# Tuning a minibinder against an Emiliania huxleyi leucine-rich repeat protein

The binder covered the C-terminal end of a leucine-rich repeat domain-containing protein from Emiliania huxleyi. This surface consisted of a short strand and neighboring loops, with exposed backbone groups among hydrophobic and polar side chains.

Target sequence: MFRYFFGPEKPPPPPIDPKPWDGNHRLVEVPDGTTHIPRVAFYSKACLQEVTLPSSLVYVGSSSFANCSGLRSITIPDGCSVGKYAFQHCDIRSIVLPAGLKEIRSGTFCGCYRLRKIRLPASLERIQQSAFLWCHDLNHIRLPDGLISIGRSAFAYNNKL

Starting binder: DDEEFSKLMVNGPNKLIKFLKERKISELSFDEKYIKLYRKGEKKPAAVYSKKYLKKAEKKAEQ

Folding the sequences together gives this model.
């Protein structure tokens, strides 16, 4: 009902959490004890190249690293869940996914055109819609035995067409 | 059948995975021309599909 909290469709609405990262650093260490990376926290931070996430982290918010065009690698702590489009259009070449992850949500790696391979955790049950859409360099993927769902276009446009 | 497989690659959410599990496929490999399907521990692909229909299927699946 109150969609106009966000106003007209201008830049993405401010994060619900009042602590979006406001720096322009190449390297970021998220403080120990942080439990959540809020929605859109590092959206479009093109200078960001490396982020260290603390073991206390339980959630990487939707689109939190979207358009981090310099972000090449990240390790997601065990027990942490990952929101939709979290790494959309990142320059990710290497990612460590948490043990115990049940799903890769919609668009999580959409447009990660440098992602060549990814190790899916054995716990994974679902790969949602567009999860690896436009992963042009993705040339190999091993499917865990427990996988029960692969969403629409999850691997579309994945070969430098 | 290359065209039918291409449709599986873009359709949601139960068709591709059912197809793969029925054939005991545990690994996909992609190159410029082919998608290769492998069973666990096997060096030779169990199936090879041409990508010649894949662009058309992908465009139909957009929105």
């Amino acid at each position: 009902m109150f969609r106009y909290f966000f106003g007209p469709e201008k830049p993405p609405p401010p994060p619900i959490d009042p602590k979006p990262w406001d720096g322009n650093h190449r390297l970021v260490e998220v403080p120990d004890g942080t439990t959540h990376i809020p929605r859109v926290a590092f959206y479009s931070k093109a200078c960001l190249q490396e982020v260290t996430l603390p073991s206390s982290l339980v959630y990487v918010g939707s689109s939190s690293f979207a358009n981090c065009s310099g972000l090449r690698s990240i390790t997601i702590p065990d027990g942490c869940s990952v929101g939709k489009y979290a790494f959309q259009h990142c320059d990710i070449r290497s990612i460590v996914l948490p043990a115990g992850l049940k799903e890769i949500r919609s668009g999580t790696f959409c447009g990660c055109y440098r992602l060549r391979k990814i190790r899916l955790p054995a716990s994974l049950e679902r790969i949602q819609q567009s999860a690896f859409l436009w992963c042009h360099d993705l040339n190999h993927i091993r499917l865990p035995d427990g996988l029960i769902s692969i969403g629409r276009s999850a691997f579309a446009y994945n070969n430098k067409l | 059948d290359d065209e039918e497989f291409s449709k599986l690659m873009v359709n949601g959410p139960n068709k591709l995975i059912k197809f793969l599990k029925e054939r005991k496929i545990s690994e996909l490999s992609f190159d410029e021309k082919y998608i290769k399907l492998y069973r666990k521990g096997e060096k030779k692909p169990a199936a090879v599909y041409s990508k010649k229909y894949l662009k058309k299927a992908e465009k139909k699946a957009e929105q």

Every structure and binding outcome here was predicted, not measured. The binder had 63 residues, so any residue numbered above 100 belongs to the target.

## L20W

Leu20, in the binder's second helix, only grazed target Leu143 and Ile150. L20W was predicted to bind far worse than the start. The mutant could not be placed reliably, perhaps because tryptophan was too bulky for the space.

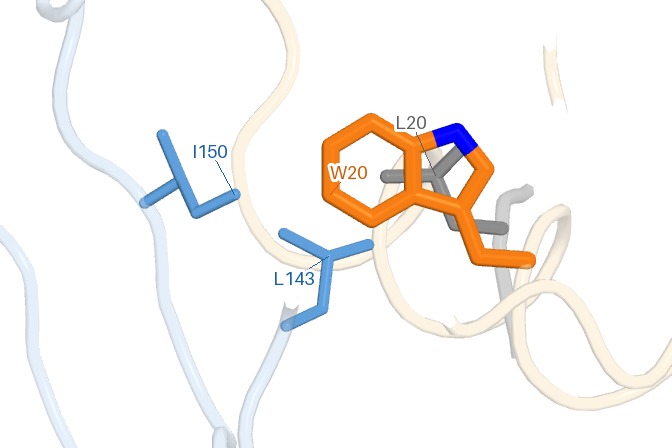
L20W near target Leu143 and Ile150, with the old side chain gray, the new one orange and target residues blue. Here and below, any dashes link polar atoms that lie close in one sampled model; the discussion ignores those that don't recur across predictions.

## F30H and E32Y

Phe30, on the first strand, paired its backbone with target Asn139 and packed against Asn139 and Phe155, while Glu32 brushed Asn159. With F30H and E32Y, computed binding went down sharply. No dependable complex emerged. A more polar ring at 30 may have hurt, but the changes were not separated.

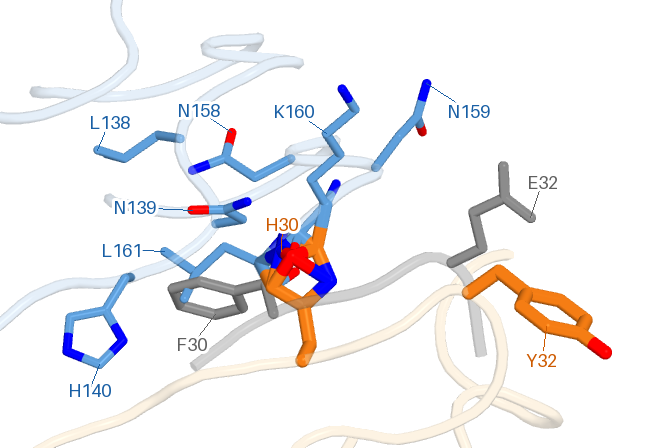
F30H and E32Y near target Asn139 and Asn159.

## F30D

F30D alone replaced the ring lying against Asn139 and Phe155. It scored far below the start. The binding mode became uncertain, suggesting that a small, charged side chain could not substitute for hydrophobic packing.

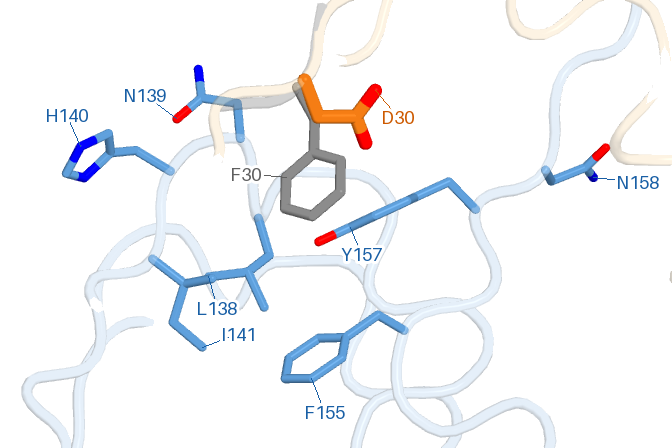
F30D near target Asn139, Ile141 and Phe155.

## P13G

Loop residue Pro13 shared a backbone hydrogen bond with target Ile150. P13G was predicted to boost binding and became the running best. Glycine kept the bond, and Leu28 gained packing against Leu143. A more flexible loop may have let the binder settle closer.

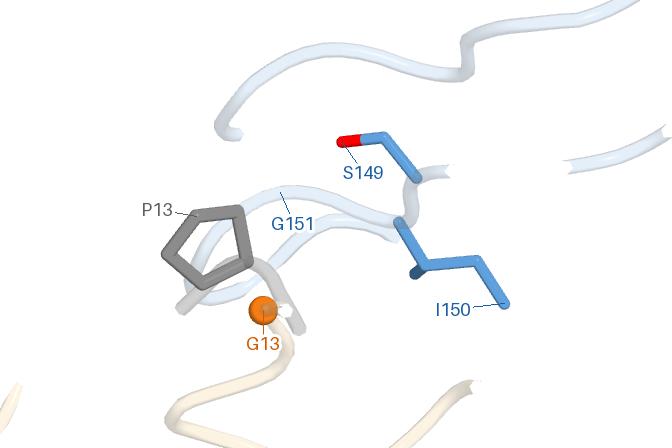
P13G near target Ser149, Ile150 and Gly151.

## K7R, I17V, S29A and E62A

Lys7 had no lasting contact, Ile17 lay along target Leu147 through Ile150, Ser29 skimmed Asn139 and His140, and Glu62 hydrogen-bonded to Tyr157. The mutant scored about level with the running best and was set aside. Val17 kept the same partners, while Ala62 lost Tyr157, hinting that this contact was dispensable.

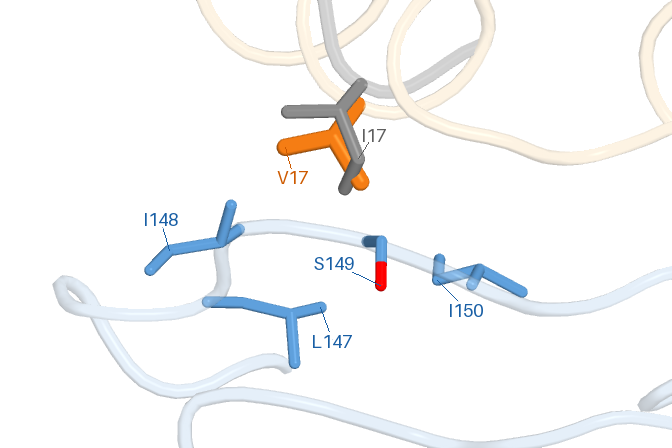
I17V beside target Leu147 through Ile150.

## N14E and I17V

In the second helix, Asn14 had no stable partner, and Ile17 covered Leu147 through Ile150. This mutant was expected to be a stronger binder, and both changes were carried forward. Val17 preserved the packing, and Glu14 added contact with Ile148. That contact plausibly helped, although N14E was never tested alone.

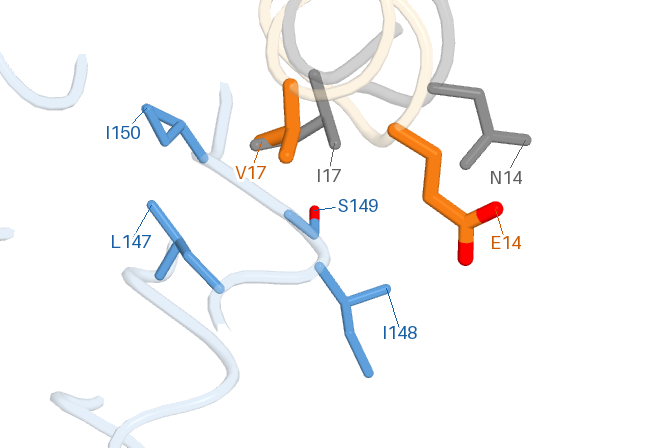
N14E and I17V beside target Leu147 through Ile150.

## E58L

Glu58, in the third helix, rested on target Ala156 and Tyr157 and hydrogen-bonded to the latter's backbone. E58L left computed binding essentially unchanged and was not kept. Leucine retained the packing without the bond, and Glu62 let go of Tyr157, so these polar contacts apparently added little.

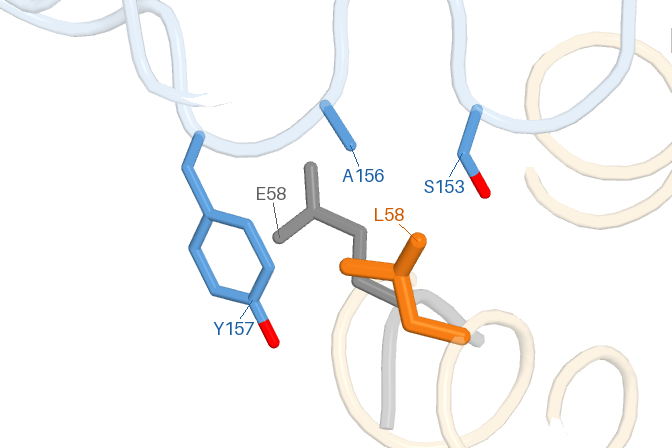
E58L near target Ser153, Ala156 and Tyr157.

## V10T, L20Q, E27D and A61V

The backbones of Val10 and Ala61 bonded to target Ser153 and Arg152, respectively. Leu20 grazed Leu143 and Ile150, and Glu27 lay against His140 and Arg142. Together, the changes were predicted to diminish binding greatly. Asp27 gained a hydrogen bond and a salt bridge, but Val61 lost the Arg152 bond and Glu14 left Ile148. Pressing polar Gln20 against hydrophobic Leu143 may also have been costly.

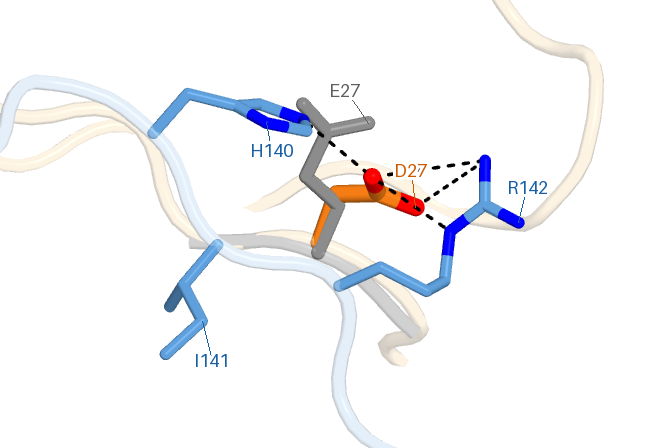
E27D beside target His140, Ile141 and Arg142.

## G12N, E14K, L16E and E27D

Gly12 skimmed target Ile150 and Gly151, Glu14 met Ile148, Leu16 covered Ile150, and Glu27 touched His140 and Arg142. The mutant scored far below the running best. Asp27 again bridged to Arg142, but Lys14 hardly reached Ile148 and Met9 lost Phe155. Glu16 put a charge against Ile150, a likely penalty.

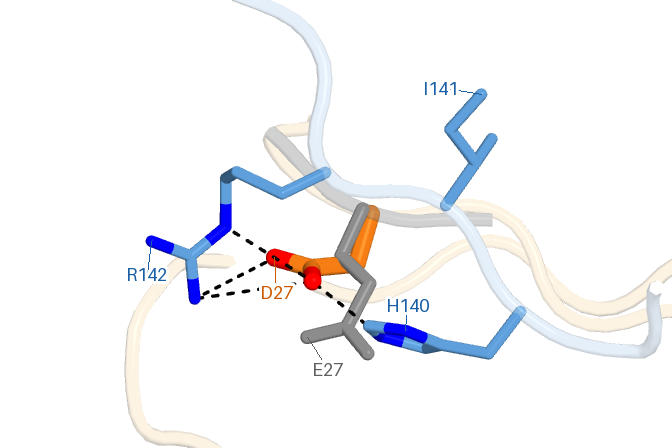
E27D with target His140 through Arg142.

## N11D and K21N

Asn11 lightly touched target Gly151 and Arg152, while Lys21 hydrogen-bonded to the backbones of Asp145 and Leu147. Predicted binding held steady, and the running best stayed. Asn21 lost both bonds, and binder Lys40 approached the like-charged Arg142. Asp11 gained no firm contact, so nothing obvious compensated.

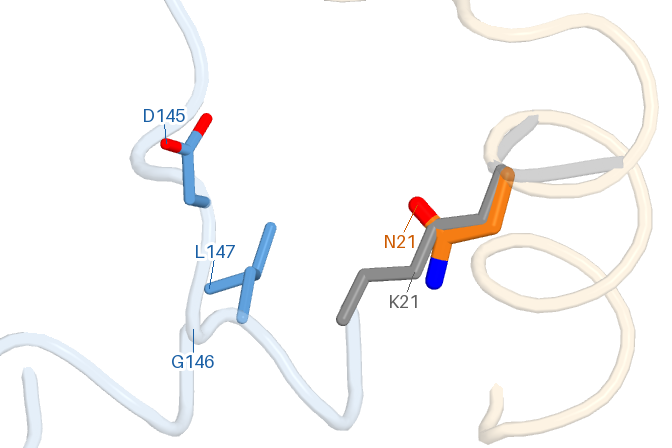
K21N near target Asp145, Gly146 and Leu147.

## E14D and V17L

Glu14 rested on target Ile148, and Val17 on Leu147 through Ile150. With E14D and V17L, the design was expected to be a much weaker binder. The shorter Asp14 scarcely reached Ile148. Leu17 kept its partners, but Met9 lost Phe155 and Leu28 lost Leu143, suggesting that the pair shifted how the binder sat.

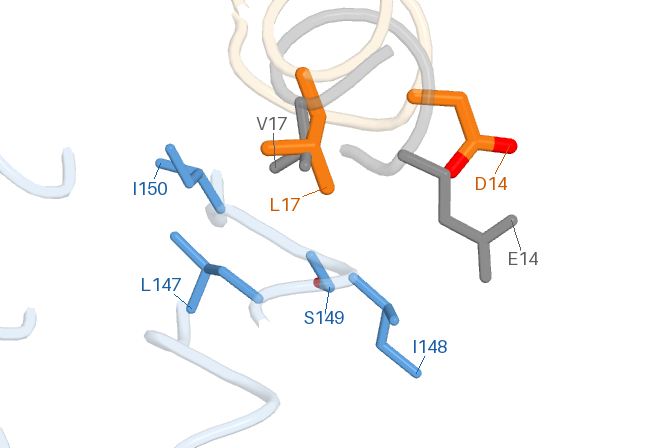
E14D and V17L beside target Leu147 through Ile150.

## S29V, D31T, E32P and K51V

Ser29 brushed target Asn139 and His140, Asp31 and Lys51 grazed Asn159, and Glu32 lay against Leu161. This mutant scored above the running best and replaced it. Thr31 and Tyr34 made backbone hydrogen bonds to Asn159, Phe30 also reached Asn159, and Pro32 packed against Lys160. Proline may have stiffened the loop in a useful shape, though the credit belonged to the group.

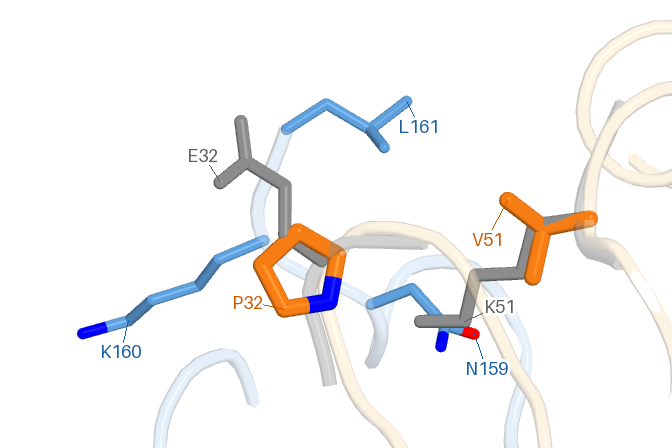
E32P and K51V near target Asn159, Lys160 and Leu161.

## E62V

Glu62, near the binder's end, leaned on target Tyr157. E62V was predicted to bind about equally well and was not adopted. Valine made no persistent contact, again suggesting that this position contributed little.

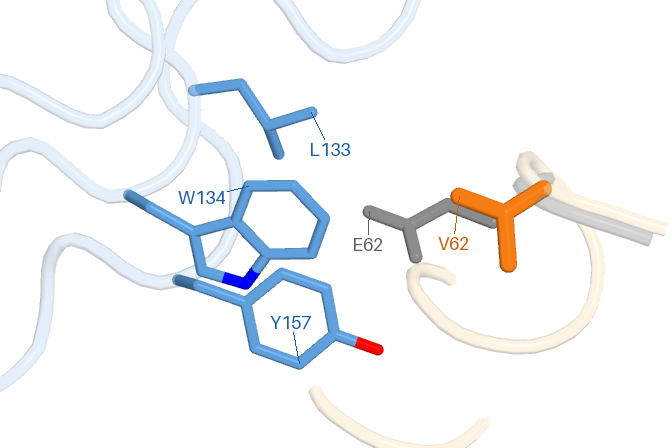
E62V with target Leu133, Trp134 and Tyr157.

## E14W, L16Y, E27Y and K55F

Glu14, Leu16 and Lys55 contacted target Ile148, Ile150 and Leu161, respectively, and Glu27 skimmed His140 through Arg142. With four aromatics in their place, computed binding fell steeply. Tyr27 gained packing, but Trp14 loosened from Ile148, Phe55 left Leu161, and Phe30 and Tyr34 lost Asn159. The added bulk probably disturbed the fit.

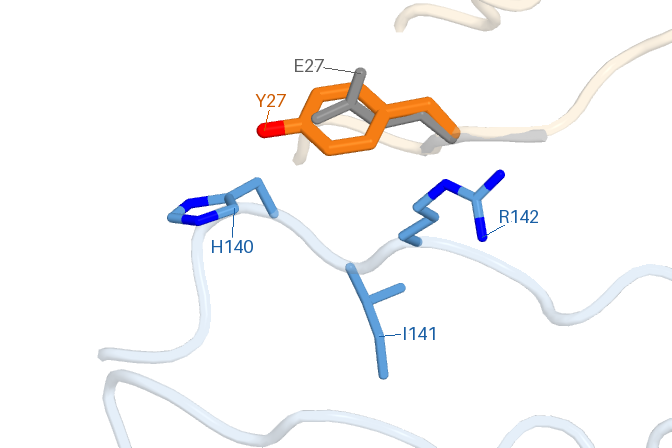
E27Y beside target His140, Ile141 and Arg142.

## V10M, K21Q, F30M and E58I

Val10 bonded to target Ser153, and Lys21 to Asp145 and Leu147. Phe30 sat among Asn139, Phe155, Asn158 and Asn159, and Glu58 on Ala156 and Tyr157. The mutant was predicted to bind far worse. Neither Met30 nor Met9 packed against Phe155, and several hydrogen bonds disappeared. Uncovering that ring was one plausible cause.

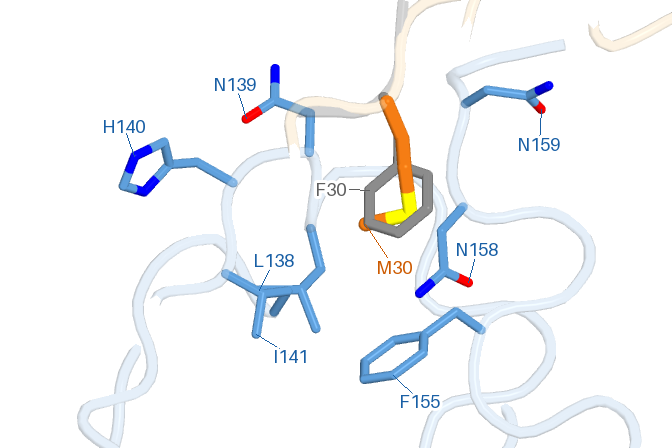
F30M among target Asn139, Phe155, Asn158 and Asn159.

## V10I, E27R, Y34V and K55N

Val10 and Tyr34 bonded to target Ser153 and Asn159, respectively, Glu27 brushed His140 through Arg142, and Lys55 met Leu161. This combination scored below the running best. Arg27 sat close to Arg142, Val34 and Phe30 lost Asn159, and Met9 lost Phe155. Charge repulsion and lost contacts could both have contributed.

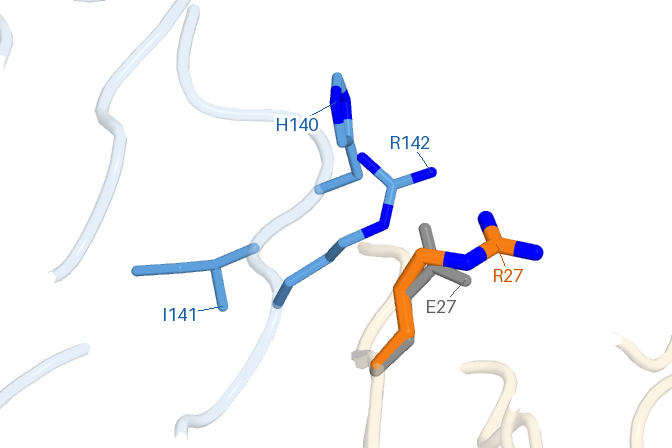
E27R beside target His140, Ile141 and Arg142.

## G12L and F30L

Gly12 grazed target Ile150 and Gly151, while Phe30 packed against Phe155 and three asparagines. G12L with F30L was predicted to diminish binding severely. No trustworthy placement was found, so crowding in the loop and loss of the ring both remained possible explanations.

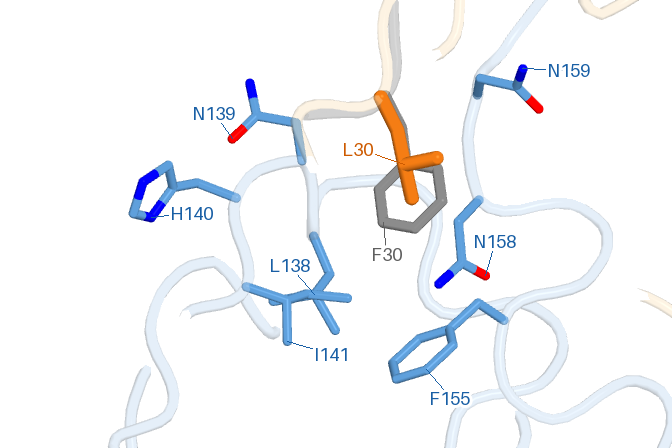
F30L among target Asn139, Phe155, Asn158 and Asn159.

## N11E, E27S, V29S and F30Y

Asn11 hydrogen-bonded to target Arg152, Glu27 and Val29 lightly touched His140 and its neighbors, and Phe30 lay against Phe155 and the asparagines. The mutant was expected to be a weaker binder. Ser29 gained a bond to His140, but Glu11 lost the Arg152 bond, and Tyr30 traded Phe155 and Asn159 for Ile141. Its hydroxyl may have displaced the ring, though the other changes clouded that reading.

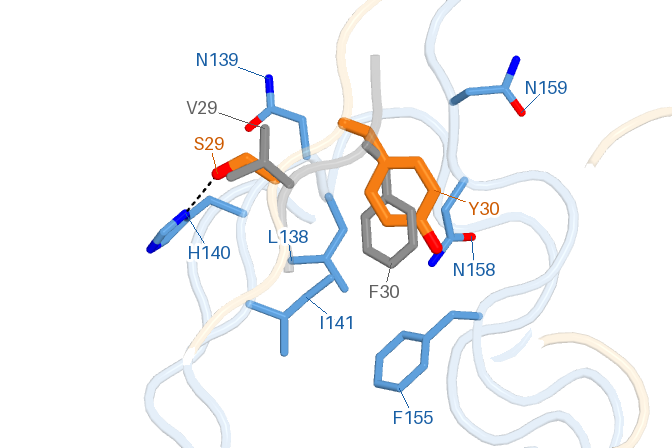
F30Y and V29S near target Asn139, His140, Ile141 and Phe155.

## The final design and what this target wants

The overall best carried P13G, N14E, I17V, S29V, D31T, E32P and K51V. It was predicted to bind far better than the start, with a confidently modelled interface.

Final binder: DDEEFSKLMVNGGEKLVKFLKERKISELVFTPKYIKLYRKGEKKPAAVYSVKYLKKAEKKAEQ

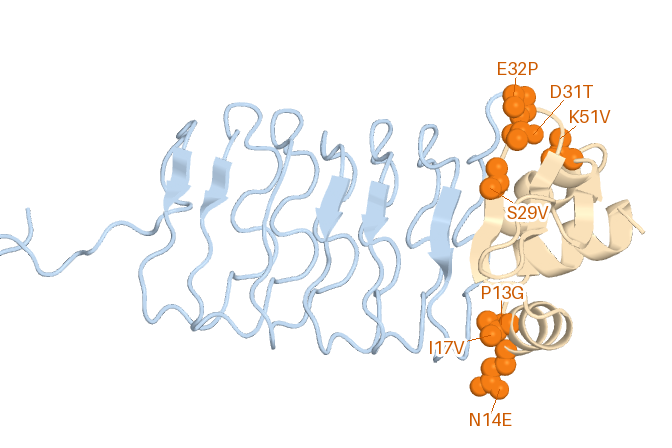
The final complex, with the target pale blue, the binder pale orange and side chains that differ from the start as orange spheres.

The predictions favored a framework of backbone hydrogen bonds: binder Ser26, Leu28 and Phe30 paired with target Leu143, Ile141 and Asn139, while Val10 and Gly13 paired with Ser153 and Ile150. Around it, they favored phenylalanine at 30 and Met9 against Phe155, leucines at 16, 20 and 28, and valine or isoleucine at 17. The best model also had glycine at 13, a glutamate at 14 long enough to reach Ile148, and a Thr31–Pro32 loop against Asn159 and Lys160. Side-chain hydrogen bonds from positions 21, 58 and 62 appeared optional.

The clearest things to avoid were aspartate at 30 and tryptophan at 20. Combined mutants also argued, less directly, against other replacements of Phe30, polar residues at 16 or 20, side chains at 12, and a positive charge facing Arg142. New salt bridges or aromatic contacts at 27 did not rescue predicted binding when packing elsewhere was lost.